Researcher: How does a nanobody hold a site where greasy side chains lie among charged groups and exposed backbone? The target is a putative restriction endonuclease domain-containing protein from Cyanophyceae.

Target sequence: MSIHLDDSPCLVLTSDIKVRLEEANCYYYPDIAVVCDEREINNTDDFILYPVLIIEVLSKSTESFDRGDKFSDYQTCPTLKEYILIHQNQRKIECHRREDSGVWQEQIYEAGDTVEFTSVGFQGSIASIYRKVPSLV

Starting nanobody: QVQLVQSGGGLVQAGGSLRLSCAASVRSVLLLRAGWYRQAPGKQRELVADITLKGRTNYADSGKGRFTISRDNAKNTVYLQMNRLKPEDTAVYYCHADLLFSPLDEAWGQGTQVTVSS

In silico complex, binder last:
Amino acid sequence: MSIHLDDSPCLVLTSDIKVRLEEANCYYYPDIAVVCDEREINNTDDFILYPVLIIEVLSKSTESFDRGDKFSDYQTCPTLKEYILIHQNQRKIECHRREDSGVWQEQIYEAGDTVEFTSVGFQGSIASIYRKVPSLV
Amino acid sequence: QVQLVQSGGGLVQAGGSLRLSCAASVRSVLLLRAGWYRQAPGKQRELVADITLKGRTNYADSGKGRFTISRDNAKNTVYLQMNRLKPEDTAVYYCHADLLFSPLDEAWGQGTQVTVSS
């Protein structure tokens, strides 16, 4: 198992870059996006098309939208493999992963767990991530 | 081996301006809360300013109103704009960041000297 990305073609992008969802005909500004497609590595546009991983930090005002319509729109993105929801007020991370069949599966991580973002080979403890949650907002 | 790479700094006359920058050495590592600390000779390292991923800023009193912290999240880079510099701003300035997608939880930059002459 490897968690280092320094030999990877992947690039991490943040909330200033929007994702275009062509099939859903919309744009979203995710808190964090990861792209691993060569077409995105040299992209100079102010939007991306081919994310593999999306992370949203939940707030009370956005929670139902992030879990509902926004997630449904992201499901139309053919490259997206993981959609991650990080709770702010409890130690809970909801990970939605697309299987090769196209079916989305949910994994919940809570205190004491080791979180995995399999799309990018990342692994970290809930404790380590939650120490950094105030740095996200 | 993730490192924070700093640029900017140098010698400037009082009243002048400098801009510091800070970025991860590896493009796939994300800076979360990031900012600058400074250390003058014989003094303890002190916070100057920091900024969260979503842009919430925090400033120490010593630079409030003169310094502006910002980030360009498309470049995963954090900036400190220092205006109306005073001789008491002379110090080594260190970037610090919490990290995501790294085996390290946090990192410090190498430090850059800022010298303000009267």

Modeller: It has to cover the nonpolar surface while giving partners to the polar groups it takes out of water. Here that means a hydrophobic patch around the target's Val12, Ile32 and Phe122, bordered by Asp6, Asp31 and a C-terminal stretch carrying Arg131 and Lys132. Numbering is sequential along each chain, with no antibody scheme. All structures and outcomes here are computed predictions, not measurements.

Researcher: What does L99V do in the binder's CDR3?

Modeller: Predicted binding is stronger, and this mutant becomes the baseline. Valine keeps the backbone hydrogen bond that leucine makes to the target's Lys132. Elsewhere, the binder's Gln1 and Phe101 gain backbone hydrogen bonds to the target's Asp6 and Leu5, respectively, while Phe101 leaves the target's Phe117. The benefit may be indirect, through a shift of the loop.

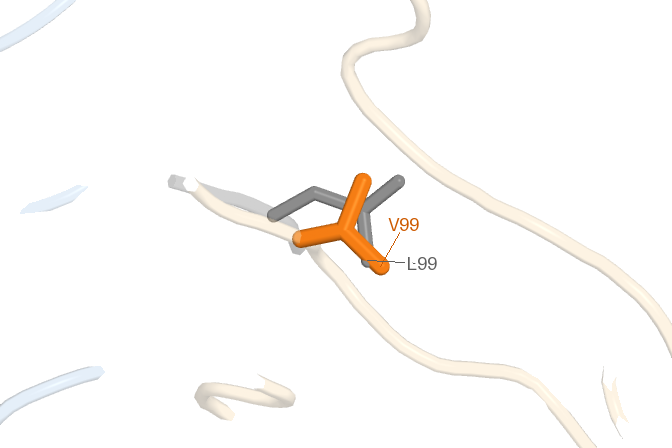
L99V, with no target residue near enough to draw; close-ups show old side chains in gray, new ones in orange and target residues in blue. The close-ups each come from a single predicted structure, whose polar contacts are dashed; the text follows the consensus of the predictions, so the two can differ.

Researcher: What about T52N with K54F, in CDR2?

Modeller: This mutant is far less likely to bind, by the model. In the baseline, the binder's Thr52 hydrogen-bonds to the backbone of the target's Val137, and Lys54 forms a salt bridge with the target's Asp31. Phenylalanine cannot pair with that acid, a plausible cost, but the mutant has no reliable pose and the mutations cannot be judged separately.

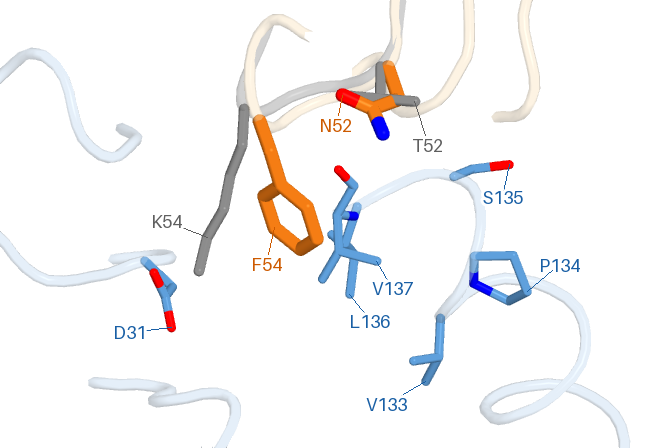
T52N and K54F overlaid on the baseline pose, near the target's Asp31 and Val137.

Researcher: And V29K with R33T, in CDR1?

Modeller: Predicted binding is much weaker. The binder's Val29 rests against the target's Asp6, while Arg33 hydrogen-bonds to the backbone at the target's Pro134 and Ser135. Threonine lacks arginine's reach, and any attraction between the new lysine and Asp6 seems not to compensate. The model cannot place this mutant with confidence.

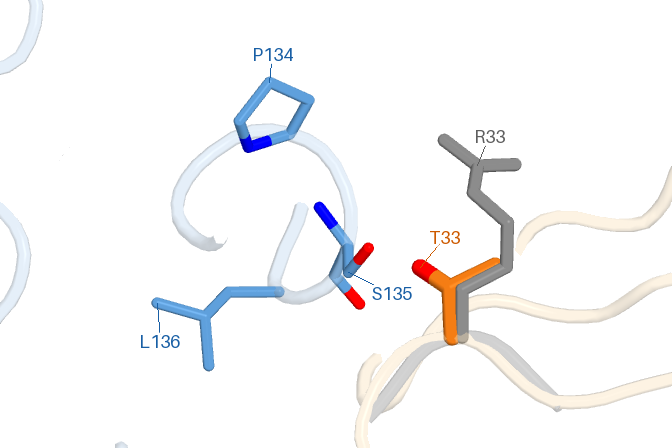
R33T overlaid on the baseline pose, beside the target's Pro134, Ser135 and Leu136.

Researcher: How does R33L fare with F101P?

Modeller: By the model, it is much less likely to bind, and its placement is uncertain. Leucine removes the hydrogen-bonding side chain at binder position 33. In CDR3, Phe101 packs against the target's Leu5, Val12, Val34 and Phe122 and shares a backbone hydrogen bond with Leu5. Proline has neither an aromatic ring nor a backbone NH, so either mutation could be costly.

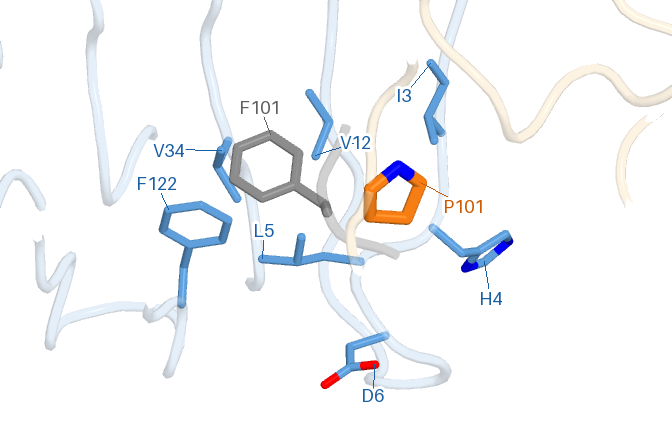
F101P among the target's Leu5, Val12, Val34 and Phe122.

Researcher: What happens with R27W and L32K in CDR1?

Modeller: Predicted binding falls sharply. The binder's Arg27 lies against the target's Leu11 and hydrogen-bonds to the backbone of Val12 and Ile41. The binder's Leu32 touches the target's Lys132, Ser135 and Leu136. A lysine there could be repelled by Lys132, and tryptophan may fit poorly at 27, but no dependable pose emerges to test either idea.

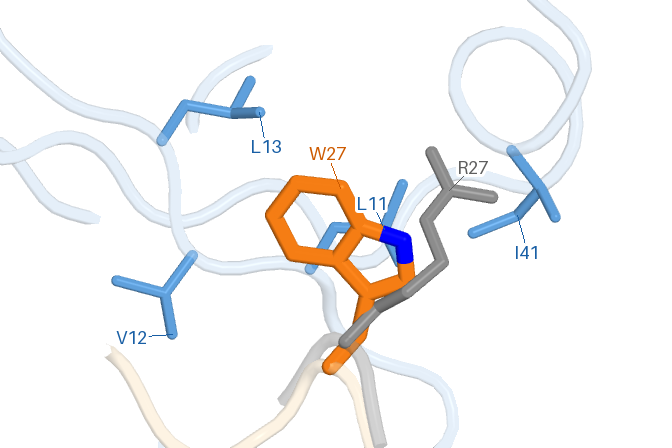
R27W overlaid on the baseline pose, near the target's Leu11, Val12 and Ile41.

Researcher: What of L30W in CDR1 with L100M in CDR3?

Modeller: Predicted binding is weaker. The binder's Leu30 nestles against the target's Val12, Thr14 and Ile32, whereas Leu100 only grazes Ile32, Phe122 and Lys132. Tryptophan may be too bulky for the space at 30, though the pose is unresolved and methionine could contribute.

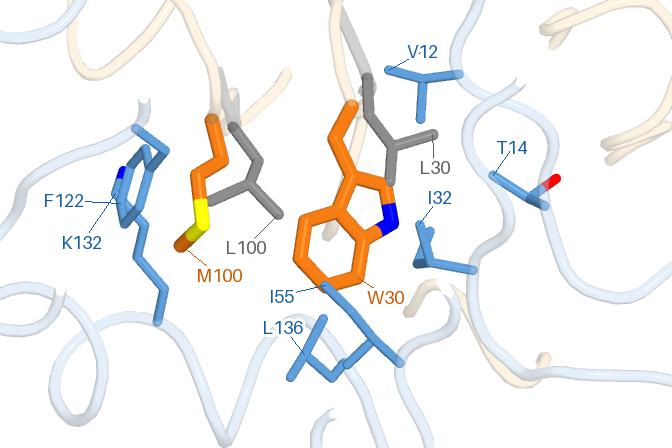
L30W and L100M with the target's Val12, Thr14, Ile32, Phe122 and Lys132.

Researcher: And L30H together with K54W?

Modeller: The model makes this mutant far less likely to bind and finds no convincing arrangement for it. Histidine brings a polar ring to the binder's largely nonpolar contact at 30, and tryptophan gives up the charge that pairs with the target's Asp31. Both are plausible liabilities.

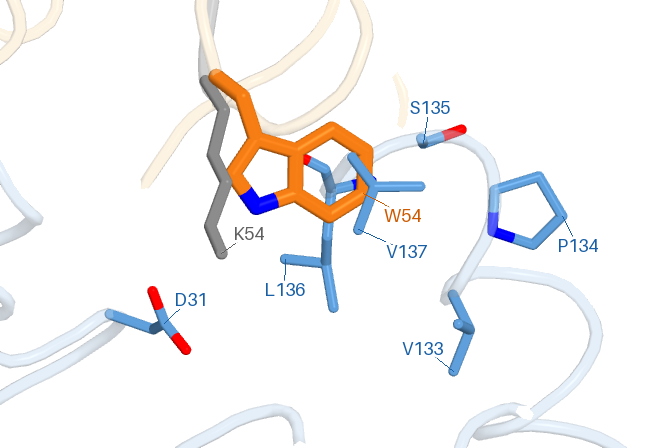
K54W overlaid on the baseline pose, near the target's Asp31, Leu136 and Val137.

Researcher: What comes of L53V in CDR2 with P103S in CDR3?

Modeller: Predicted binding is stronger, so both mutations enter the baseline. The binder's Ser103 keeps proline's contact with the target's His4 and adds hydrogen bonds to Asp6 through its backbone and side chain. Its neighbor Ser102 now bonds to Asp6 too. Val53 keeps the target's Thr14 but loses Leu136 and a backbone bond to Ser135, and the binder's Arg33 loses its hydrogen bonds. Replacing proline supplies an NH and a hydroxyl, both suited to a carboxylate, which may explain the gain, though neither mutation is isolated.

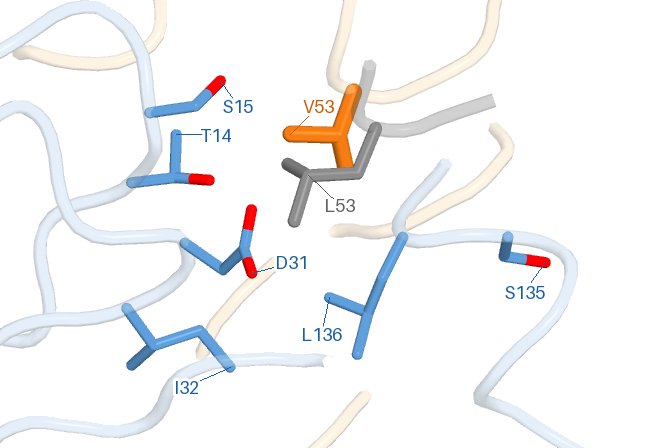
L53V near the target's Thr14, Ile32, Ser135 and Leu136.

Researcher: How about L30V with K54V?

Modeller: Predicted binding is far weaker, with no trustworthy pose. At binder position 30, valine stays nonpolar but may fall short of the target's Val12 and Ile32. At 54, it cannot form the salt bridge to Asp31 and has less reach toward Val137.

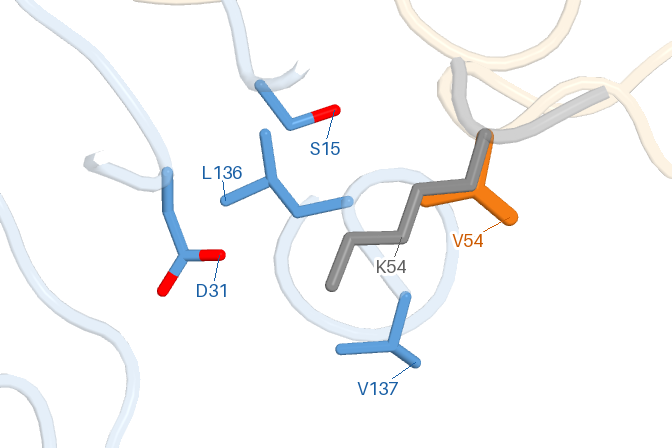
K54V overlaid on the baseline pose, beside the target's Asp31 and Val137.

Researcher: What does F101I do by itself?

Modeller: It leaves the binder much less likely to bind, by the model. The binder's Phe101 now packs against the target's Leu5, Val12, Phe117 and Phe122. Isoleucine is also hydrophobic, yet the mutant cannot be placed reliably. This suggests that the pocket depends on the reach and flat shape of the phenyl ring.

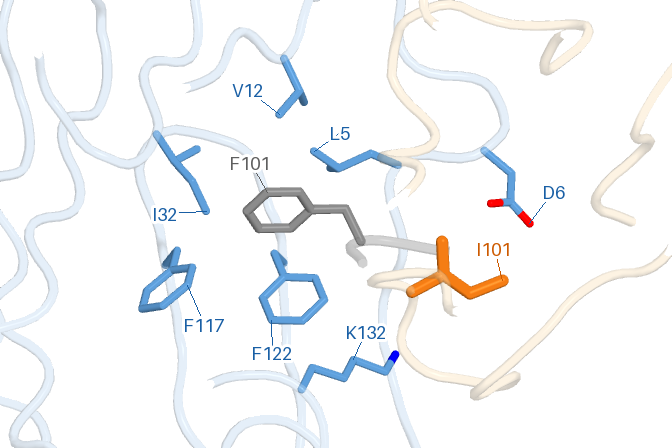
F101I overlaid on the baseline pose, among the target's Leu5, Val12, Phe117 and Phe122.

Researcher: And K54L with S102M?

Modeller: Predicted binding drops steeply, and the pose is undetermined. The mutations remove polar groups that meet target acids: the binder's Lys54 at Asp31 and Ser102 at Asp6. Every nonpolar replacement of Lys54 so far accompanies a large loss, which points to the salt bridge, although each comes with another mutation.

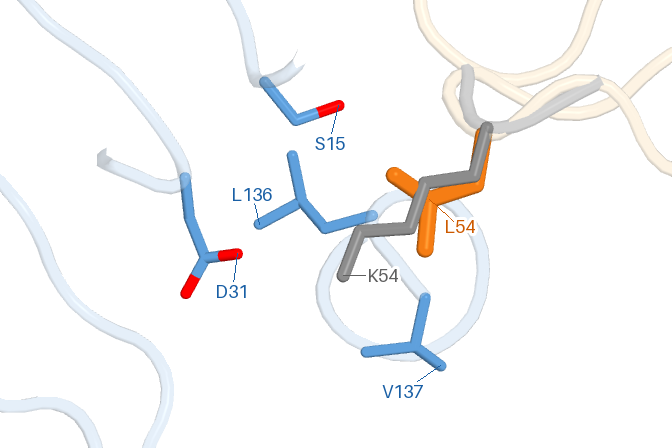
K54L overlaid on the baseline pose, near the target's Asp31 and Val137.

Researcher: What is the effect of R27N with T52R?

Modeller: This mutant is less likely to bind, by the model. The binder's Asn27 retains the contacts with the target's Leu11 and Val12 but loses the hydrogen bond to Ile41. Arg52 reaches the backbone of the target's Pro134, where threonine only brushes Ser135 and Val137. Meanwhile, the binder's Ser103 loses its bonds to Asp6. Those losses may outweigh the new contacts.

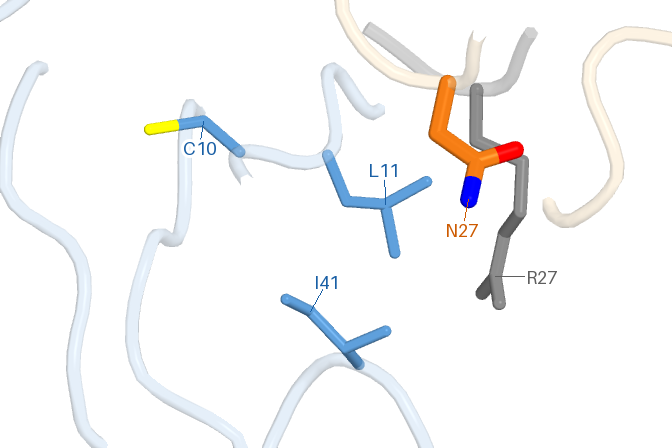
R27N beside the target's Cys10, Leu11 and Ile41.

Researcher: What about S103D alone?

Modeller: Predicted binding is weaker. The binder's Asp103 still touches the target's His4, but serine's hydrogen bonds to Asp6 give way to a close approach of like charges. Repulsion is the likely cost, and new contacts to Asp6 from the binder's Val2 and Val29 do not make up for it.

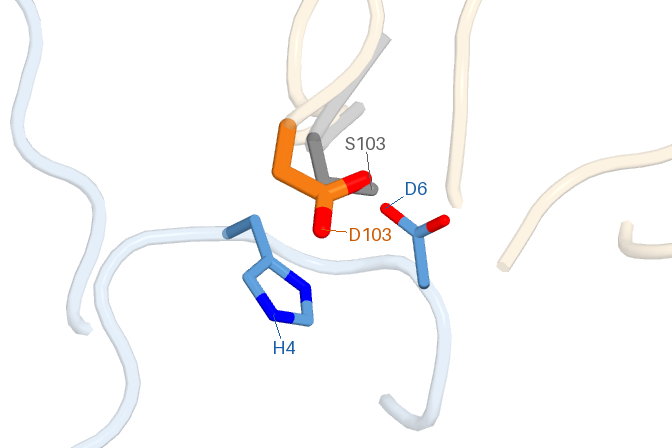
S103D with the target's His4 and Asp6.

Researcher: How does F101W fare?

Modeller: Predicted binding is much weaker. Tryptophan reaches the target's Val34, Leu53 and Val120 while keeping Leu5, Phe117 and Phe122. However, it leaves Val12, and its backbone bond moves from Leu5 to Asp6. The binder's Arg27 also loses its backbone pairing with the target's Val12. The larger ring appears to pull the loops out of register. With isoleucine also faring badly, a close fit seems to matter more than bulk.

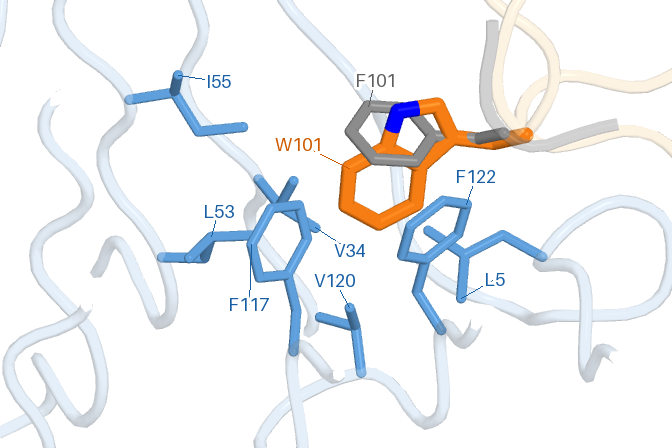
F101W among the target's Leu5, Val34, Leu53, Phe117, Val120 and Phe122.

Researcher: What happens with L32T and V99L?

Modeller: Predicted binding is far stronger, and this becomes the baseline. The binder's Thr32 keeps leucine's contact with the target's Leu136 but no longer touches Lys132 or Ser135. Leu99, the starting residue restored, keeps the backbone bond to Lys132. The binder's Thr52 now packs against Ser135 and bonds to the Val137 backbone. A smaller residue at 32 may let the target's tail settle against CDR2. Since valine was preferred at 99 earlier, threonine is the tempting explanation, but the mutations could depend on each other.

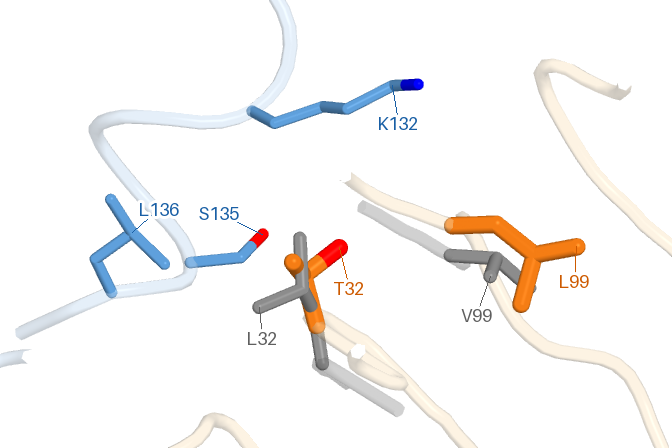
L32T and V99L near the target's Lys132, Ser135 and Leu136.

Researcher: And S28W in CDR1?

Modeller: By the model, it is far less likely to bind. Tryptophan keeps serine's contacts with the target's Leu5 and Ser8 and adds Asp6 and Cys10. Yet the binder's Phe101 loses its backbone bond to Leu5, and Thr52 loses its bond to Val137. The bulky ring may displace the target's N-terminal loop and disturb the wider fit.

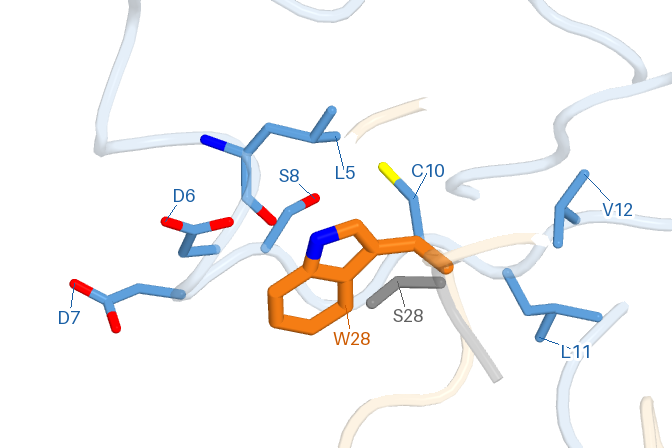
S28W beside the target's Leu5, Asp6, Ser8 and Cys10.

Researcher: Which design comes out best overall?

Modeller: The one carrying L32T, L53V and P103S, with position 99 back at leucine. Its predicted binding is far stronger than the starting nanobody's, and its interface is modelled with confidence.

Final sequence: QVQLVQSGGGLVQAGGSLRLSCAASVRSVLLTRAGWYRQAPGKQRELVADITVKGRTNYADSGKGRFTISRDNAKNTVYLQMNRLKPEDTAVYYCHADLLFSSLDEAWGQGTQVTVSS

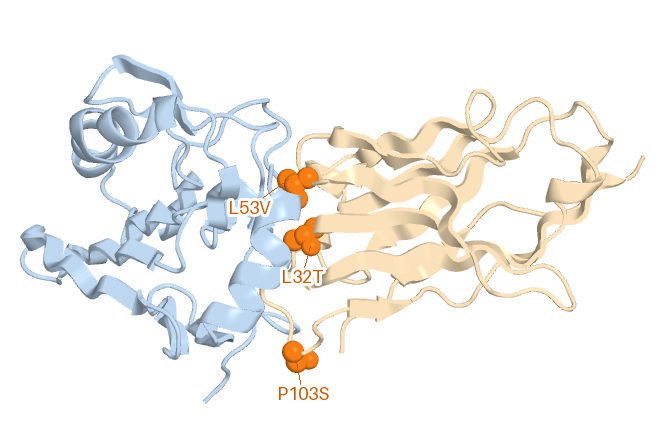
The final complex, with the target in pale blue, the binder in pale orange and side chains that differ from the start as orange spheres.

Researcher: So what does this target want from a binder?

Modeller: The predictions favor phenylalanine at binder position 101, fitted among the target's Leu5, Val12, Ile32, Phe117 and Phe122, with Leu30 packing against Thr14 and Ile32. Around that core, they favor polar partners: the binder's Ser102 and Ser103 for the target's Asp6, Lys54 for Asp31, and Asp105, never varied here, for Arg131 and Lys132. The binder's Arg27 and Ser28 hold the target's backbone at Val12 and Leu5, and compact Thr32, Thr52 and Val53 lie along its C-terminal tail.

They disfavor an acid at 103, tryptophan at 28, and isoleucine or tryptophan at 101. Replacing Leu30 or Lys54 also looks risky, though that evidence comes only from paired mutations. Extra contacts from a larger side chain are not favored when they cost the backbone hydrogen bonds that align the two proteins.